# Nanobody design against a *Loigolactobacillus bifermentans* flavodoxin-like domain-containing protein

Target sequence: MYGGTCQFLNQGNTLLVARQIAVALQRPLVALQPVRAYETAYKTVLQRTQQELQQQQLPALKPLPQSLGQVTQLYLGFPVWWGHLPRPVVTFLKQQYALQVTLTPFCTHEGSHFGSTISELKQLVPAAELQPGLAIRGTNAWCAQRAIQHWLKK

Starting nanobody (VHH), numbered sequentially along the chain: QVQLVESGGGLVQAGGSLRLSCAVSGRTVSTLTVGWFRQAPGKEREFVATILGNGGSTLYADSVKGRFTISRDTAKNMVFLQMNSLKIEDTALYYCAVEDPSKLVRLGHPAAYGYWGQGTQVTVSS

All structures and changes in binding were computational predictions, and none was confirmed by measurement.

## 1. Ser57→Thr and Arg106→Thr

The binder's Ser57, in CDR2, grazed target Leu61 and Gln95, while Arg106, in CDR3, hydrogen-bonded to the target backbone at Gln96 and Tyr97. Following both swaps, predicted binding was enhanced, and the pair became the running best.

Thr57 only brushed Gln95. Thr106 gave up the arginine's bonds and packed against target Lys94, as did binder Glu99. Removing a positive charge near that lysine may have helped, but neither swap could be credited alone.

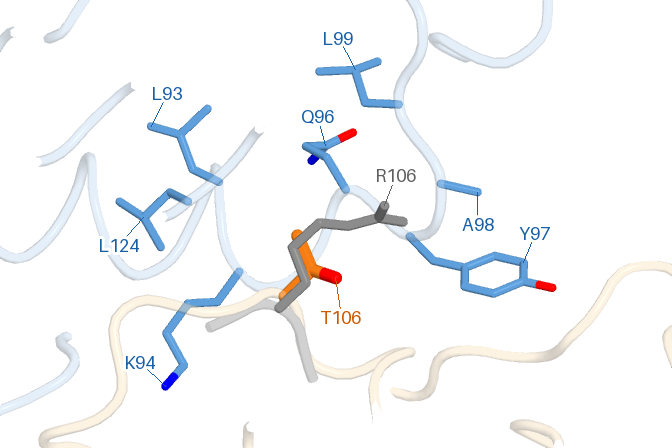
Arg106→Thr near target Lys94, Gln96 and Tyr97, with the old side chain gray, the new one orange and target residues blue. Dashes in these pictures mark polar contacts in a single prediction; the description keeps to bonds found in a majority of the models.

## 2. Val105→Leu

Val105, in CDR3, lightly touched target Lys94, Gln123 and Leu124. The leucine variant was predicted to bind worse and was dropped.

Leu105 formed a backbone hydrogen bond to Lys94, and binder Leu59 and Asp62 gained contact with target Tyr97, but binder Glu99 stopped packing against Lys94. The longer side chain may have nudged the loop out of its preferred fit.

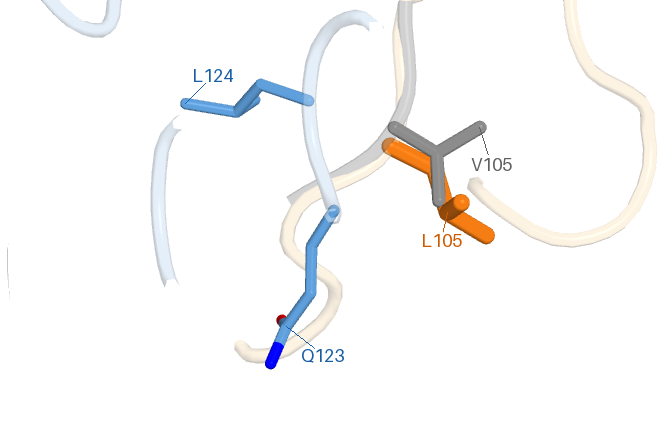
Val105→Leu beside target Gln123 and Leu124.

## 3. Gly55→Tyr

Gly55, in CDR2, had no steady contact with the target. With tyrosine there, binding was expected to strengthen, and the swap joined the running best.

Tyr55 packed against target Val35, Lys62 and Pro63, and binder Leu107 gained packing on target Gln95. The ring probably helped by covering nonpolar surface that glycine could not reach.

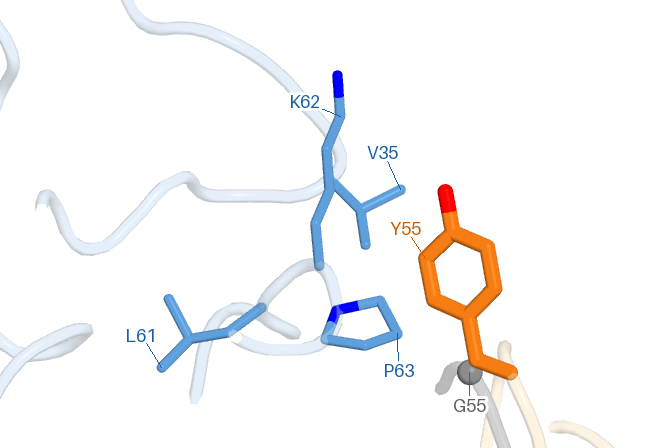
Gly55→Tyr near target Val35, Lys62 and Pro63, with the old binder laid onto the new pose.

## 4. Leu107→Ser

Leu107, in CDR3, packed against target Lys94 and Gln95 and shared a backbone-to-backbone hydrogen bond with Lys94. Following the swap, modelled binding was sharply reduced, so leucine stayed.

Ser107 kept that bond and added a side-chain bond to the lysine's backbone, but the packing vanished. Binder Val105 gained a backbone bond to Lys94 while Asp100 lost one, and Leu104 left target Val90. Extra hydrogen bonding apparently could not replace nonpolar bulk.

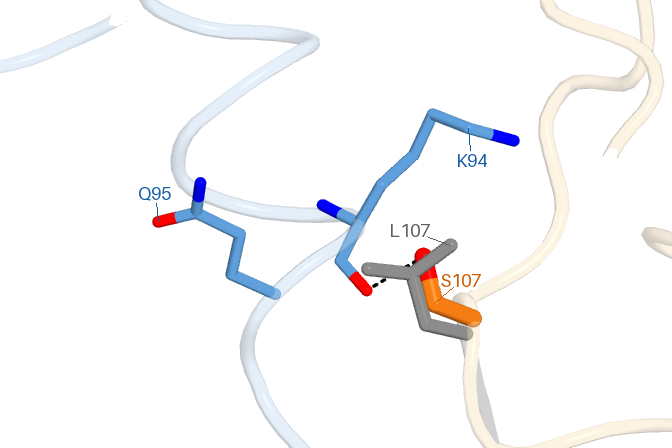
Leu107→Ser beside target Lys94 and Gln95.

## 5. Leu104→Ser

Leu104, in CDR3, rested against target Val90, Glu120, Gln123 and Leu124, all in helices. The serine variant was predicted to bind far worse and was set aside.

No reliable bound arrangement emerged. Serine was probably too small and polar to cover Val90, Leu124 and the carbon stems of their neighbors.

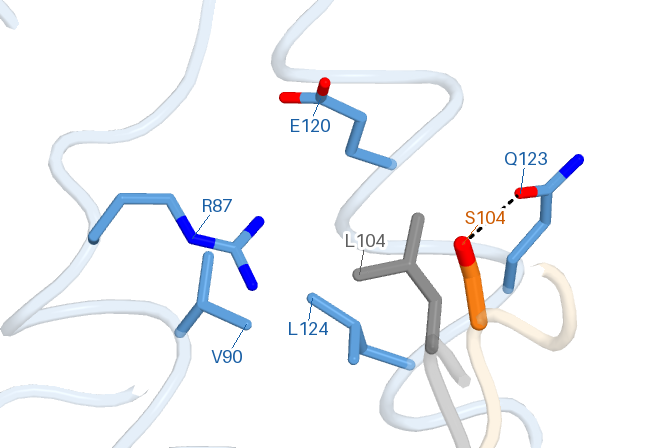
Leu104→Ser amid target Val90, Glu120, Gln123 and Leu124.

## 6. Leu104→Asn

The same leucine, nestled against the target's helices, was changed to asparagine. Binding was expected to weaken greatly, and the running best stood.

The complex again could not be modelled with confidence. Asparagine is close to leucine in size, which suggested that the site needed nonpolar character as well as volume.

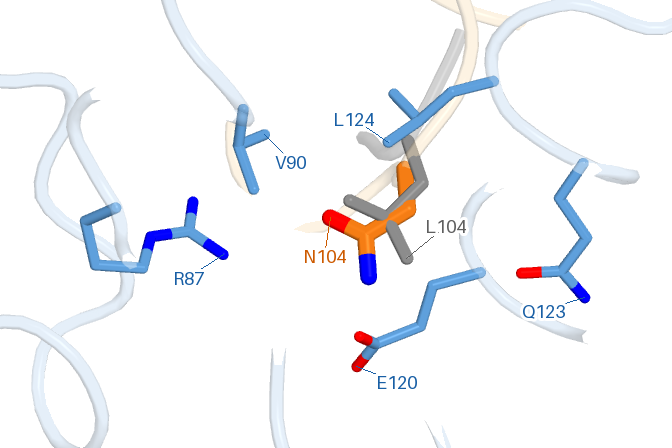
Leu104→Asn facing target Val90, Glu120, Gln123 and Leu124.

## 7. Leu104→Pro

Proline next replaced the leucine on that helical patch. Following the swap, computed binding fell steeply, and Leu104 was retained.

The variant's placement on the target was uncertain. Although nonpolar, proline has little reach and restricts the backbone. Together, the swaps here pointed to a need for a projecting hydrophobic side chain.

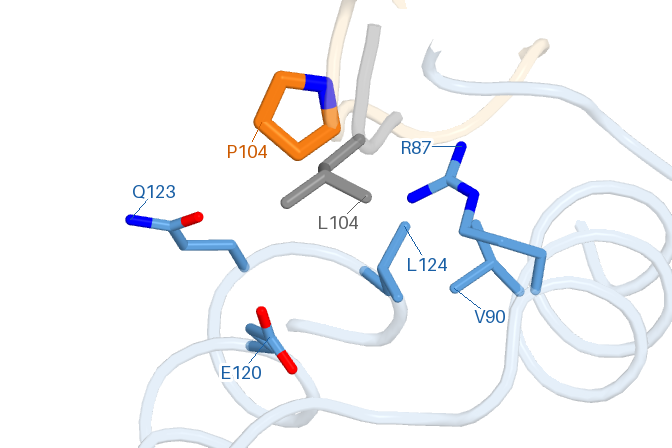
Leu104→Pro near target Val90, Glu120, Gln123 and Leu124.

## 8. Gly53→Arg

Gly53, in CDR2, made no consistent target contact. The arginine variant was predicted to bind better and became the running best.

Arg53 hydrogen-bonded to the backbone of target Leu58 and packed against Leu58 and Ala60. Binder Tyr60 and Thr106 also gained contact with target Tyr97. Arginine likely suited this target loop by combining a long carbon stem with a tip that donates hydrogen bonds.

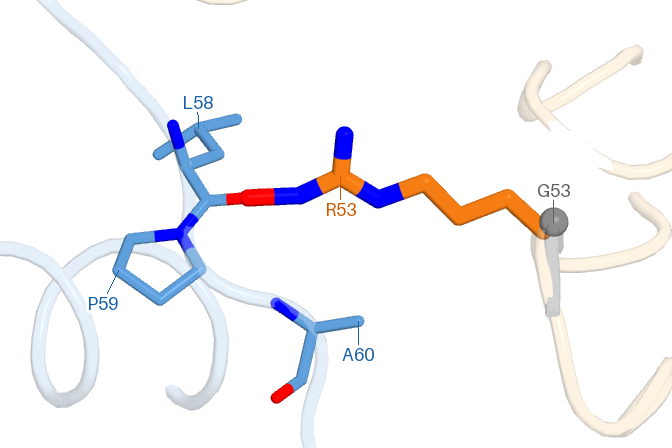
Gly53→Arg alongside target Leu58, Pro59 and Ala60.

## 9. Pro101→Val

Pro101, in CDR3, packed against target Leu58 and made a backbone hydrogen bond to target Arg87. With valine in its place, binding was expected to weaken, so proline was kept.

Val101 still touched Leu58, but the Arg87 bond disappeared, as did binder Leu104's packing on target Val90. Proline's rigidity may have held the loop in a favorable shape.

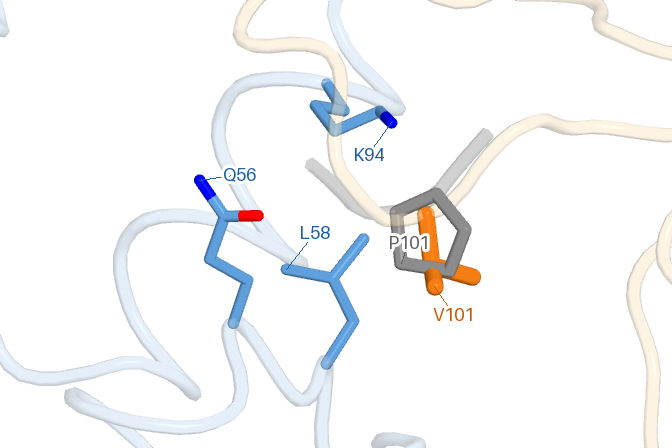
Pro101→Val near target Gln56, Leu58 and Lys94.

## 10. Leu107→Phe

Binder Leu107 still lay against target Lys94 and Gln95, bonded backbone to backbone with the lysine. Following the swap, predicted binding was enhanced, and phenylalanine entered the running best.

Phe107 preserved the bond and packed against Lys94 and target Leu58. In CDR2, Arg53 moved its hydrogen bond to the backbone of target Gln56 and came near the like-charged target Arg87, while Tyr55 took over contact with target Ala60 from Arg53 and Asn54. In contrast to serine, the ring offered more nonpolar surface, which probably outweighed any repulsion between the arginines.

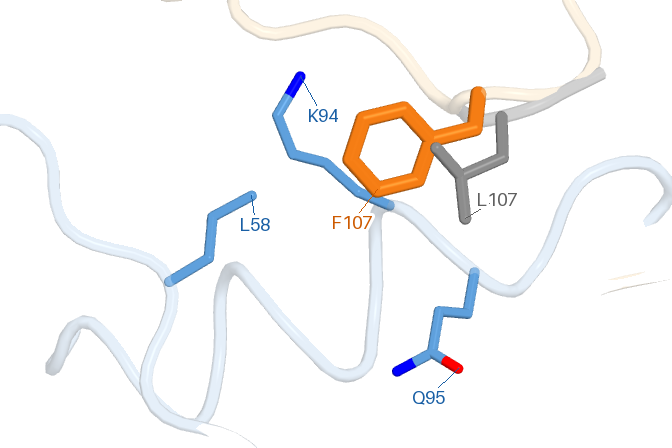
Leu107→Phe among target Leu58, Lys94 and Gln95.

## 11. Val105→Asp

By this step, binder Val105 made a backbone hydrogen bond to target Lys94. The aspartate variant was predicted to bind far worse and was discarded.

It yielded no trustworthy model of the complex. Despite the nearby lysine, a charge may have been costly to bury here. Since leucine had also fallen short, the position seemed to prefer a compact nonpolar residue.

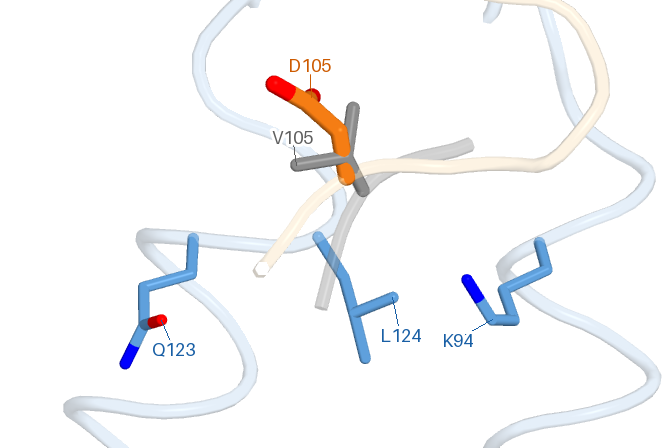
Val105→Asp near target Lys94, Gln123 and Leu124, with the variant laid onto the earlier design's pose.

## 12. Leu52→Tyr

Leu52, in CDR2, packed against target Gln95. With tyrosine substituted, binding was expected to weaken severely, and the running best was unchanged.

Tyr52 only skimmed Gln95, which binder Phe107 now contacted. Binder Arg53 lost its bond to target Gln56 and moved away from Arg87, and Tyr55 left target Ala60. The larger ring may have displaced CDR2.

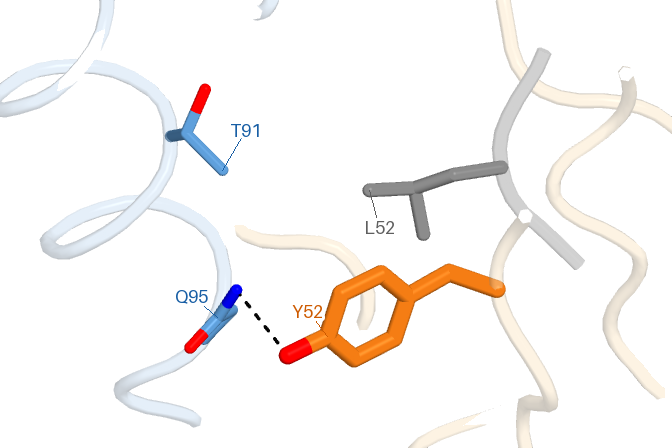
Leu52→Tyr beside target Thr91 and Gln95.

## 13. Phe107→Glu

Binder Phe107 lay against target Leu58 and Lys94 and shared the backbone bond with the latter. Following the swap, modelled binding was greatly reduced, so phenylalanine remained.

No dependable binding mode was found. Glutamate might in principle have paired with Lys94, but as with serine, losing hydrophobic packing seemed to matter more.

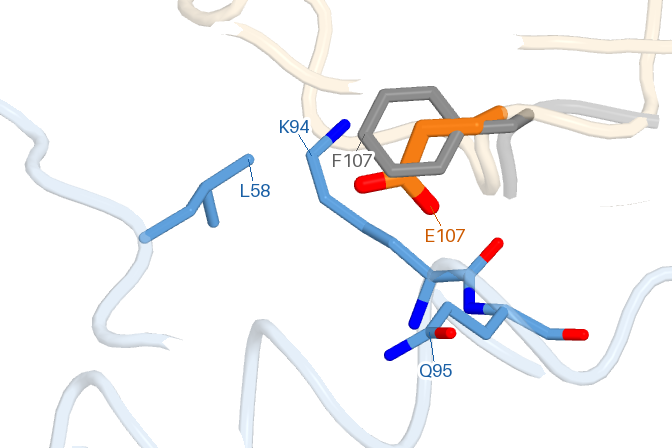
Phe107→Glu near target Leu58, Lys94 and Gln95, with the variant laid onto the earlier design's pose.

## 14. Thr57→Asn

Thr57, in CDR2, made only glancing contact with target Gln95. The asparagine variant was predicted to bind much worse and was not kept.

Asn57 touched Gln95 just as lightly, and binder Phe107 gained packing there. The contacts did not explain so large a loss.

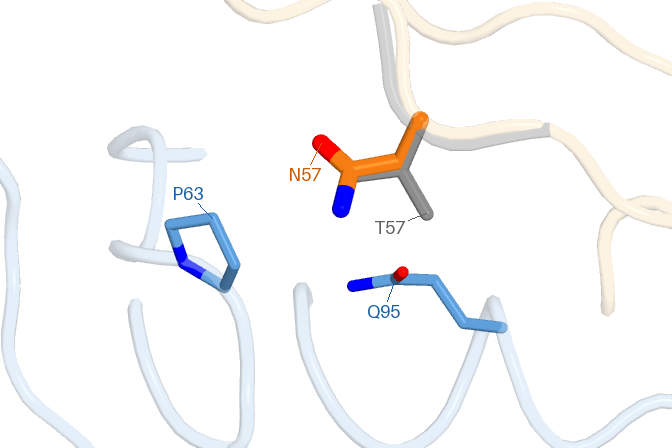
Thr57→Asn near target Pro63 and Gln95, with the old binder laid onto the new pose.

## 15. Leu59→Phe

Leu59, in CDR2, packed against target Gln95 and Tyr97. With phenylalanine there, binding was expected to weaken sharply, and leucine was retained.

Phe59 kept Gln95 but lost Tyr97, and binder Pro101 lost a backbone hydrogen bond to target Gln56. The rigid ring may have fitted poorly enough to shift the binder.

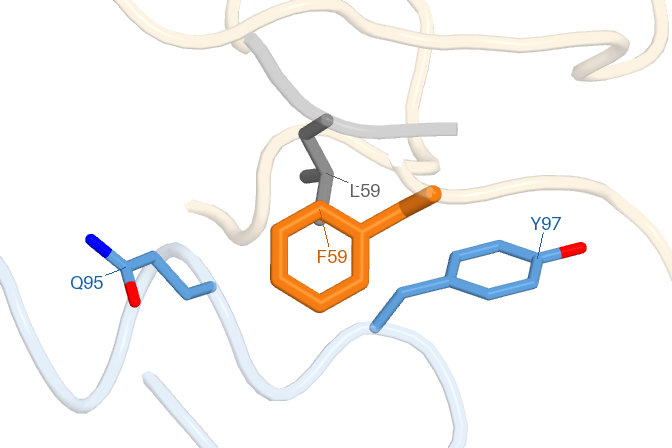
Leu59→Phe beside target Gln95 and Tyr97.

## The final design and what the target wanted

The best design overall carried Gly53→Arg, Gly55→Tyr, Ser57→Thr, Arg106→Thr and Leu107→Phe. Its interface was modelled with confidence, and it was predicted to bind far better than the start.

Final sequence: QVQLVESGGGLVQAGGSLRLSCAVSGRTVSTLTVGWFRQAPGKEREFVATILRNYGTTLYADSVKGRFTISRDTAKNMVFLQMNSLKIEDTALYYCAVEDPSKLVTFGHPAAYGYWGQGTQVTVSS

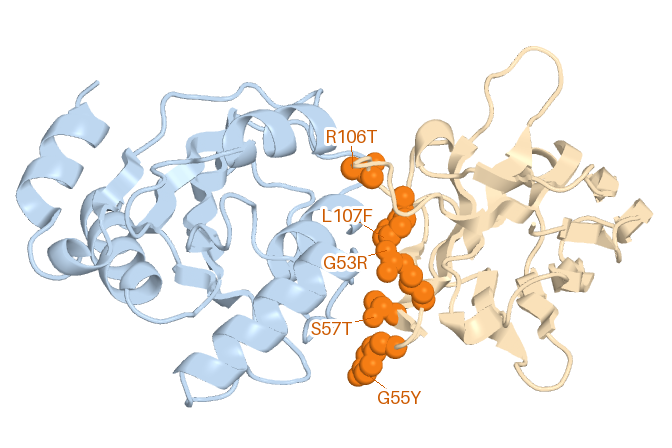
The whole final complex, with the target pale blue, the binder pale orange and side chains that differ from the start as orange spheres.

The predictions favored a CDR3 gathered around target Lys94, with a salt bridge from binder Glu99, backbone hydrogen bonds from Lys103, Val105 and Phe107, and packing from Thr106. Within that loop they favored leucine at 104 against target Glu120, Gln123 and Leu124, a large hydrophobic residue at 107 against target Leu58 and Lys94, compact valine at 105 and rigid proline at 101.

In CDR2, they favored long or aromatic side chains in place of glycine: Arg53 reached target Gln56 and Leu58, and Tyr55 covered target Val35 and Ala60. Leucine was preferred at binder positions 52 and 59, against target Gln95. Target Tyr97 was held by Leu59 and by framework Phe47 and Asp62, though the framework was never varied.

The predictions argued against polar residues or proline at binder position 104, polar or acidic residues at 107, aspartate or extra length at 105, aromatic rings at 52 and 59, and asparagine at 57.